User: How can a small helical binder grip a surface where oily side chains lie among charged ones and exposed loop backbone? The target is the HTH-type transcriptional regulator Xre, and the binder is a 78-residue minibinder.

Target sequence: MSSFSERLKELRLEKRLTQEELAEKFYLNKSSISRYERGQQVPELELLKKIADFFGVGTDFLLGKSDMRIPYKEAPEKTEEDIDLWLSKTDGYKELPEEEREIISSIAKKLLEKHRKEK

Starting binder: SMSPAERAAEAAMIRRILRQLRAQLAELQRRFDAVEAIKEARGGKDPELSDALEKLYFFMVPLVIQILSRERRLRGLQ

The predicted pose of the binder on its target:
Amino acid sequence: MSSFSERLKELRLEKRLTQEELAEKFYLNKSSISRYERGQQVPELELLKKIADFFGVGTDFLLGKSDMRIPYKEAPEKTEEDIDLWLSKTDGYKELPEEEREIISSIAKKLLEKHRKEK
Amino acid sequence: SMSPAERAAEAAMIRRILRQLRAQLAELQRRFDAVEAIKEARGGKDPELSDALEKLYFFMVPLVIQILSRERRLRGLQ
Repeated sequence: MSSFSERLKELRLEKRLTQEELAEKFYLNKSSISRYERGQQVPELELLKKIADFFGVGTDFLLGKSDMRIPYKEAPEKTEEDIDLWLSKTDGYKELPEEEREIISSIAKKLLEKHRKEK
Repeated sequence: SMSPAERAAEAAMIRRILRQLRAQLAELQRRFDAVEAIKEARGGKDPELSDALEKLYFFMVPLVIQILSRERRLRGLQ
């Protein structure tokens, strides 16, 4: 099972970021990321959550406590804008062709509307 | 531009991620099928089970998105 240091490095490299580039995302210096990846330090919980969110993974996955990459996320329950915002924060969504994005959004909105009517 | 070695390394990384995502999606699909079977056995009108199915479906959406996106990237490397 991978450690936090190993998973952080893997996720950084998956996004093709240098340690400096990753550090800048969180207002850290490069040496902080270097220490994290060498296993010399673990960030505080709030920063850990922000890092996990940036990579689109669960905090347990990032910590090496789970092999389930994508966290349980509650479905949007409010409006069509909430669905589109929720989708836009999903890793990979903006990289899909517009046609595929529209299909996914339309299906998600229809399912949410159907569920609300059945309650 | 990427060298052949860099493309091969990228493709291997994407395939590893796809295995993880597909395994997770398969597990969620099994849970969905199990809940659906229970709901059908109860006559098909159970709000708590309908809510559970909706939650499971929306848990699967990010996996599908990431699988599609990474499959497109993988095809572009070949």

Advisor: It has to cover nonpolar patches without stranding polar groups away from water. Every statement about binding here rests on a computed assessment of a predicted structure, with nothing measured.

User: What does M2I do to the starting binder?

Advisor: Predicted affinity is essentially unchanged, so M2I is not kept. In this binder loop, methionine and isoleucine both only graze the target's R16.

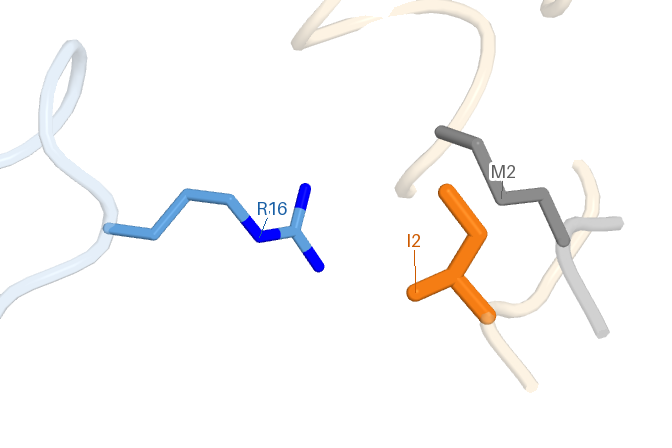
M2I beside target R16, with the old side chain gray, the new one orange and target residues blue. Here and below, any dashes link polar atoms that lie close in one sampled model; some don't hold up in repeat predictions, and the text doesn't count them.

User: And F59L, in the second helix?

Advisor: F59L scores about level with the start and is set aside. Leucine lies against target Y72 as phenylalanine does, which suggests that either can supply this contact.

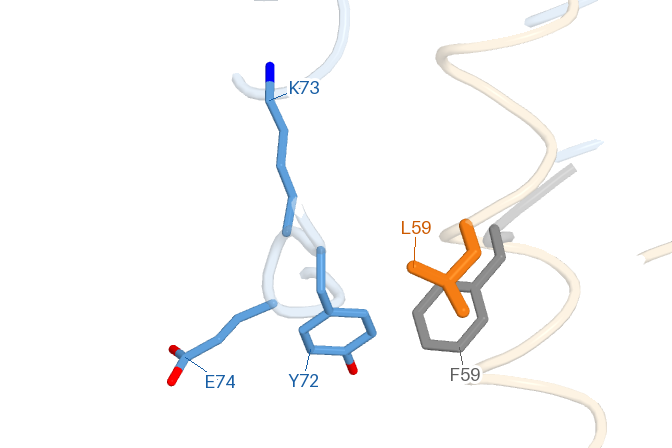
F59L with target Y72, K73 and E74.

User: What about R31K, in the first helix?

Advisor: Predicted binding holds steady, and arginine stays. The substitution preserves the positive charge, and neither side chain has a consistent partner on the target.

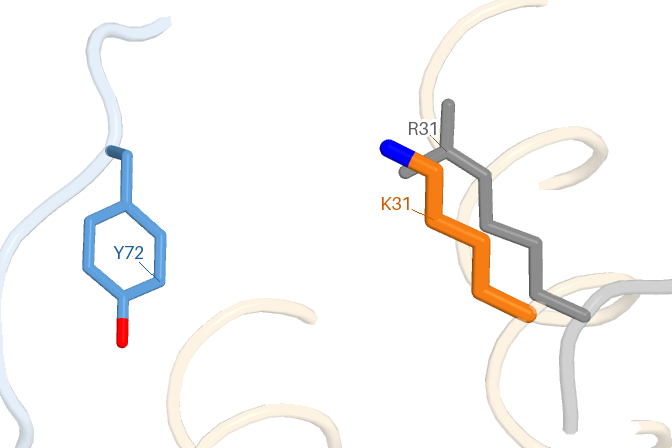
R31K with target Y72.

User: How does I65W fare?

Advisor: It is predicted to weaken binding and is dropped. Isoleucine, on the second helix, nestles among target T90, G92, Y93 and I104, whereas the variant cannot be placed reliably. Tryptophan may be too bulky for that pocket.

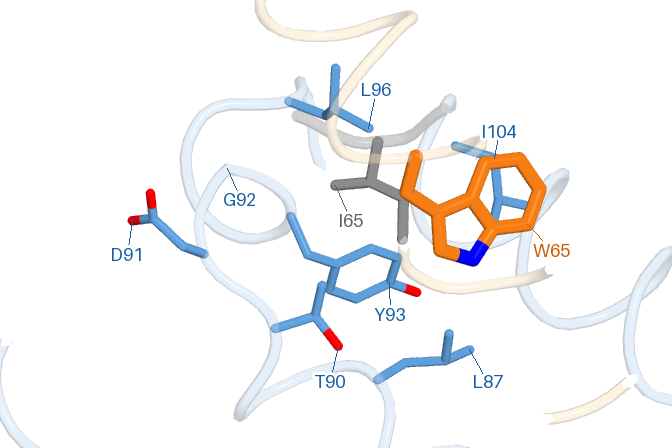
I65W among target T90, G92, Y93 and I104.

User: Does E54N matter?

Advisor: It brings no clear predicted gain or loss, so it is not retained. Glutamate, on the second helix, skims target L112 and H115. Asparagine rests against H115 and hydrogen bonds to it, but binder P62 loses contact with target T90, among other shifts.

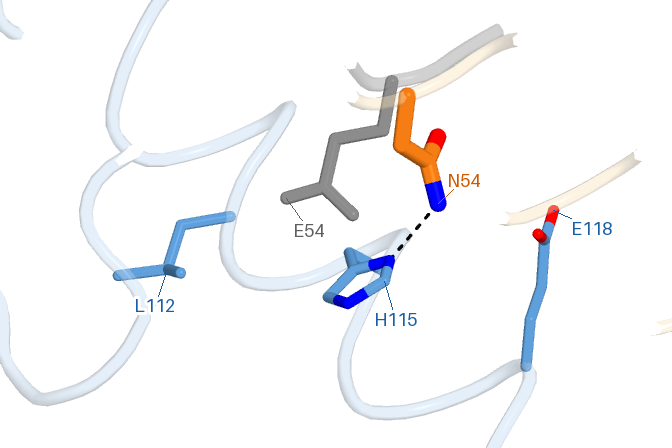
E54N with target L112, H115 and E118.

User: What happens when F58Y adds a hydroxyl?

Advisor: The variant scores much like the start, which remains the best design so far. Both rings touch target A75, P76 and W86. Tyrosine exchanges packing against target A108 and L111 for a hydrogen bond to the A108 backbone, perhaps an even trade.

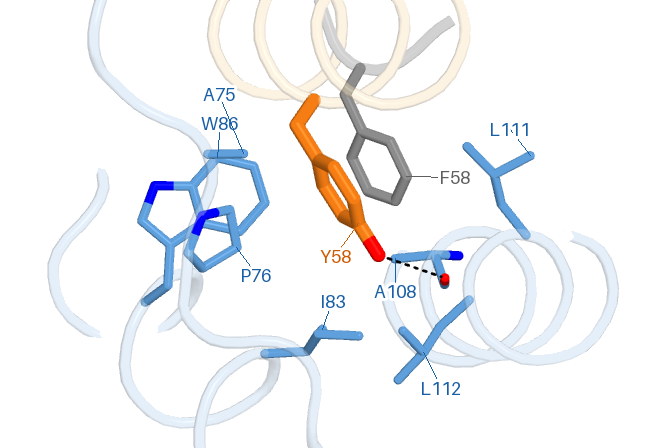
F58Y among target A75, P76, W86, A108 and L111.

User: And L63V, further along that helix?

Advisor: Predicted affinity rises sharply, making this variant the best design so far. Both side chains contact target I70, so that contact alone does not explain it. Elsewhere, binder K39 gains a salt bridge to target E118, and binder L68 meets target L96. The shorter valine may let the helix settle more favorably.

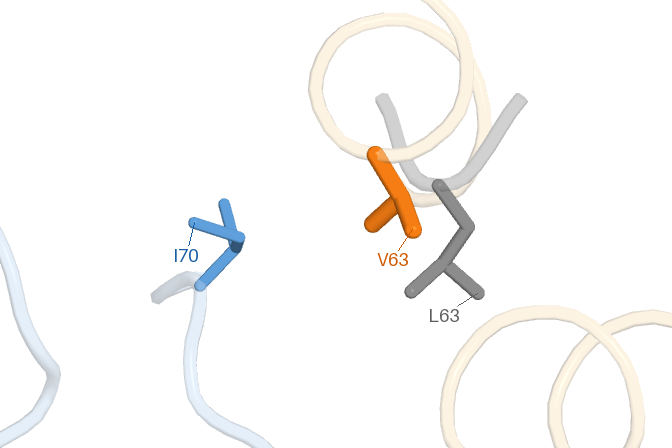
L63V beside target I70.

User: With V63 in place, what does L28F do?

Advisor: Predicted binding is weaker, so leucine stays. Either residue reaches target M68 from the first helix, but the binder's F59 loses its own contact with M68. The added ring possibly disturbs their shared packing.

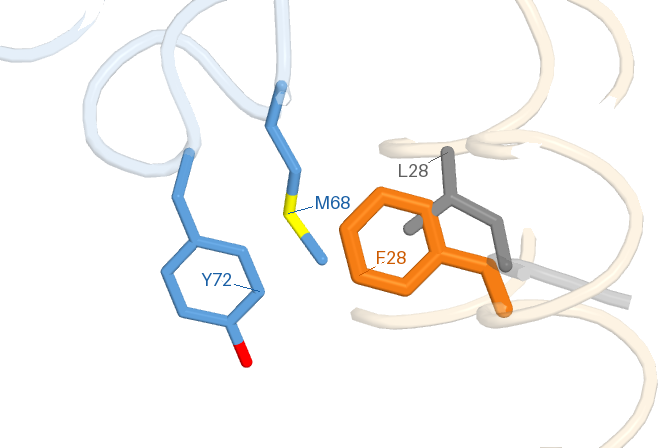
L28F with target M68 and Y72.

User: What about M13N, Q66Y and R72E together?

Advisor: They give a large predicted loss, and none is kept. Beforehand, binder M13 touches target E14, binder Q66 hydrogen bonds to the target's D91 backbone, and binder R72 leans on target P97. The variant has no dependable modelled placement. Reversing a charge near target E100 could hurt, but no single substitution can be blamed.

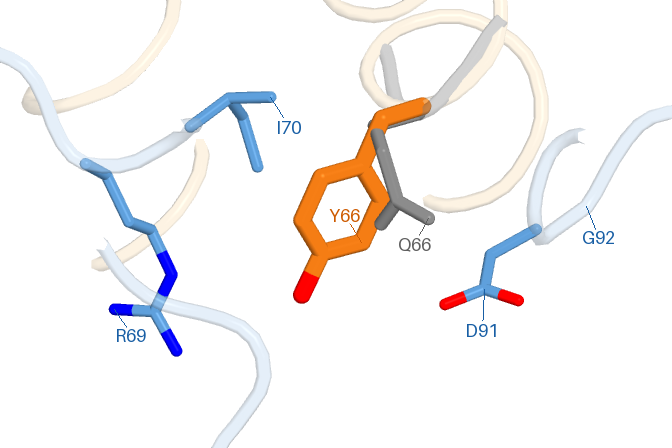
Q66Y, with the variant overlaid on the earlier design's pose, near target R69, I70, D91 and G92.

User: How does Y57W compare?

Advisor: It scores alongside the best design so far and is left out. From the second helix, both rings cover target I107 and L111. Tryptophan gives up tyrosine's packing and backbone hydrogen bond at target A108, apparently at little cost.

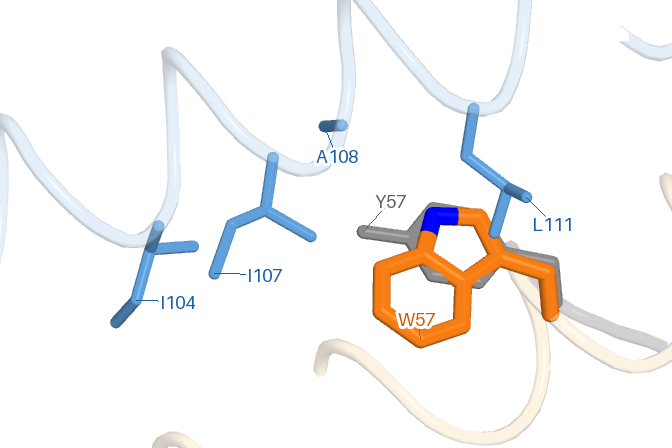
Y57W with target I107, A108 and L111.

User: And the combination of F32L, E54D and F59W?

Advisor: Predicted binding is stronger, and all three are carried forward. Tryptophan keeps phenylalanine's contacts with target M68, P71 and Y72 and adds a hydrogen bond to the I70 backbone, which its ring NH makes possible. Where glutamate only brushes target L112, aspartate touches and hydrogen bonds to target H115, though near the like charge of E118. Binder position 32 has no steady contact either way. The credit cannot be divided from this variant alone.

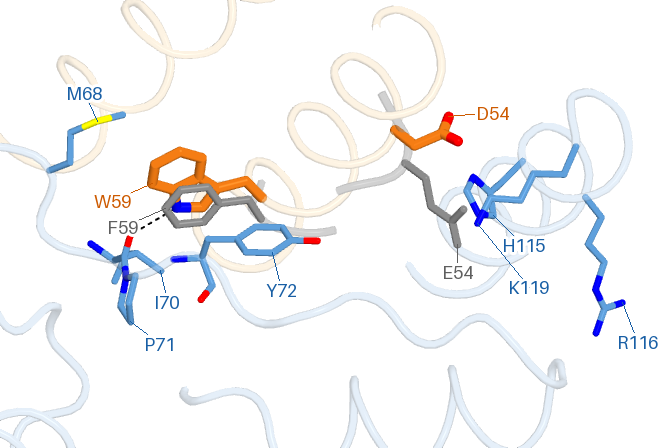
F59W and E54D with target M68, I70, P71, Y72 and H115.

User: What follows from W59V?

Advisor: Predicted affinity falls steeply, so tryptophan stays. Valine touches target I70 and Y72 but loses M68, P71 and the backbone hydrogen bond, while binder D54 loses its bond to target H115. Valine probably spans too little of this target loop.

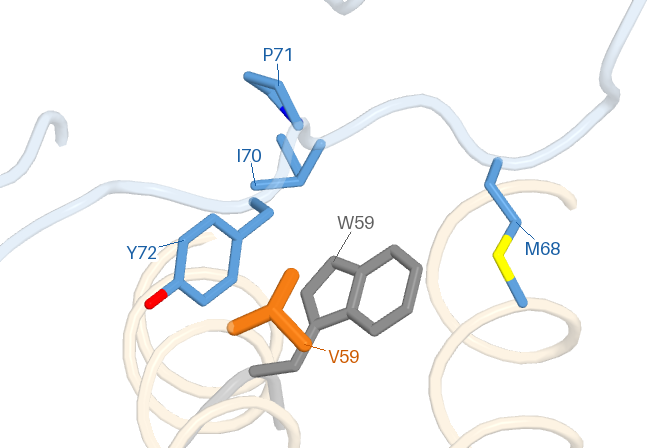
W59V with target M68, I70, P71 and Y72.

User: What about R72M, toward the end of the second helix?

Advisor: Predicted binding hardly moves, and arginine is retained. Methionine preserves the contact with target P97 and adds one with E95, so the positive charge seems dispensable in this design.

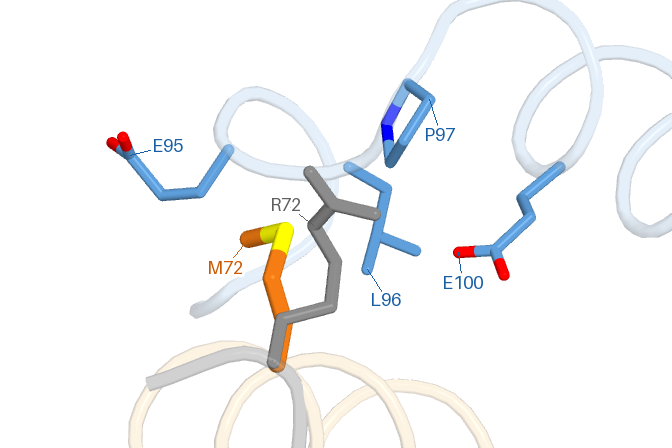
R72M near target E95, P97 and E100.

User: How do L21Q, L28M and V61L do together?

Advisor: The variant scores below the best design so far and is discarded. On the first helix, glutamine barely reaches target R69 and I70, where leucine sits against I70, and methionine loses the contact with target M68. Binder L61 keeps target W86 and adds A108. Lost nonpolar packing is a plausible cause, though no substitution is isolated.

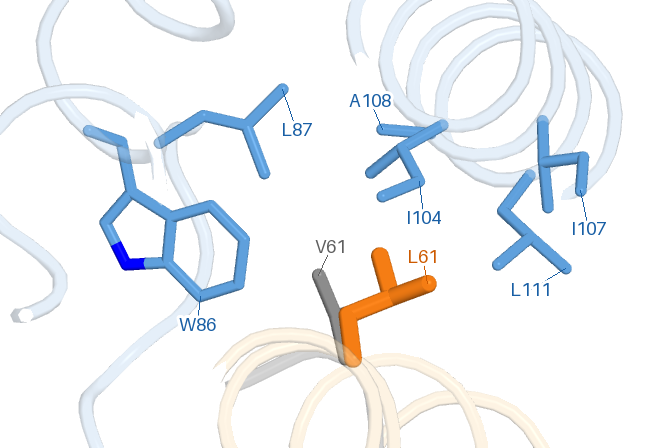
V61L with target W86, I104 and A108.

User: And W59Q?

Advisor: W59Q is predicted to weaken binding greatly and is not kept. Of tryptophan's target partners, glutamine retains only Y72, and binder P62 also loses target I70. Glutamine can donate a hydrogen bond but makes none to the loop here, suggesting that the broad ring matters for both coverage and positioning.

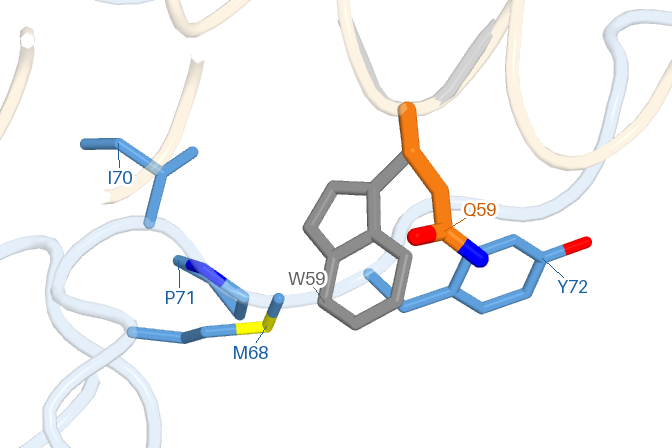
W59Q with target M68, I70, P71 and Y72.

User: What does reversing a charge with K55D do?

Advisor: Predicted affinity stays about the same, so lysine remains. Both residues lie against target Y72 from the second helix. Aspartate adds a hydrogen bond to it, which may only repay the cost of shedding water.

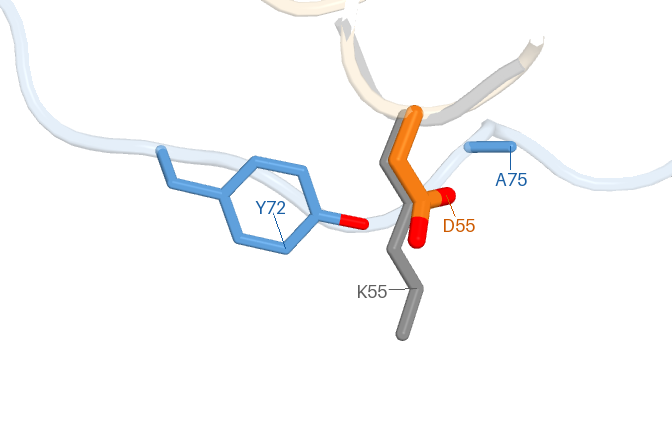
K55D with target Y72 and A75.

User: And D51L, a helical turn away?

Advisor: It makes no appreciable difference to predicted binding and is passed over. Aspartate only grazes target H115, and leucine finds no lasting contact, so its oily surface seems to go unused.

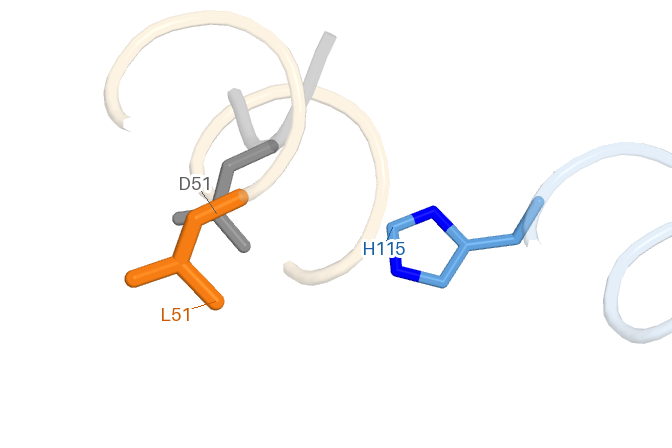
D51L near target H115.

User: How does D54Y turn out?

Advisor: It gives a predicted gain and is kept. Aspartate hydrogen bonds to target H115 but sits near the negative E118. Tyrosine gives up that bond, lies against target A75, L111, L112 and H115, and hydrogen bonds to the P76 backbone. Relief of repulsion may help, but the level result for neutral asparagine in an earlier design suggests that reach and packing matter more.

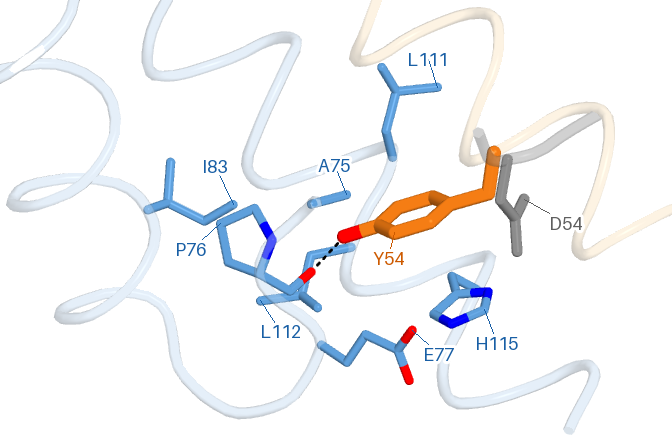
D54Y among target A75, P76, L111, L112 and H115.

User: Which design comes out best overall?

Advisor: The one carrying F32L, E54Y, F59W and L63V relative to the start, with far stronger predicted binding and a confidently modelled interface.

Final binder: SMSPAERAAEAAMIRRILRQLRAQLAELQRRLDAVEAIKEARGGKDPELSDALYKLYFWMVPVVIQILSRERRLRGLQ

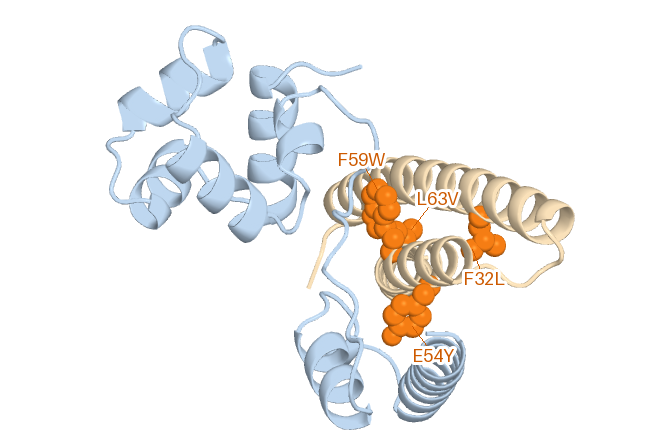
The whole final complex, with the target pale blue, the binder pale orange and side chains that differ from the start as orange spheres.

User: So what does this target want from a binder?

Advisor: The predictions favor a largely nonpolar face on the second helix, with aromatic residues that both cover target side chains and hydrogen bond to loop backbone. Binder W59 does this along target M68 to Y72, and binder Y54 does it between target P76 and the helix bearing L111 and H115. Binder F58, V61 and P62 gather around target W86. Compact branched residues are favored nearby: valine at binder position 63 against target I70, and isoleucine at 65 by target Y93 and I104. On the first helix, binder L21 and L28 cover target I70 and M68, while binder Q24 hydrogen bonds to the same loop's backbone.

The predictions disfavor valine or glutamine at binder position 59, tryptophan at 65 and phenylalanine at 28, with less certain warnings against substitutions that lose only in groups. Changes at the fringe, or an extra hydrogen bond without broader packing, leave predicted affinity about where it is.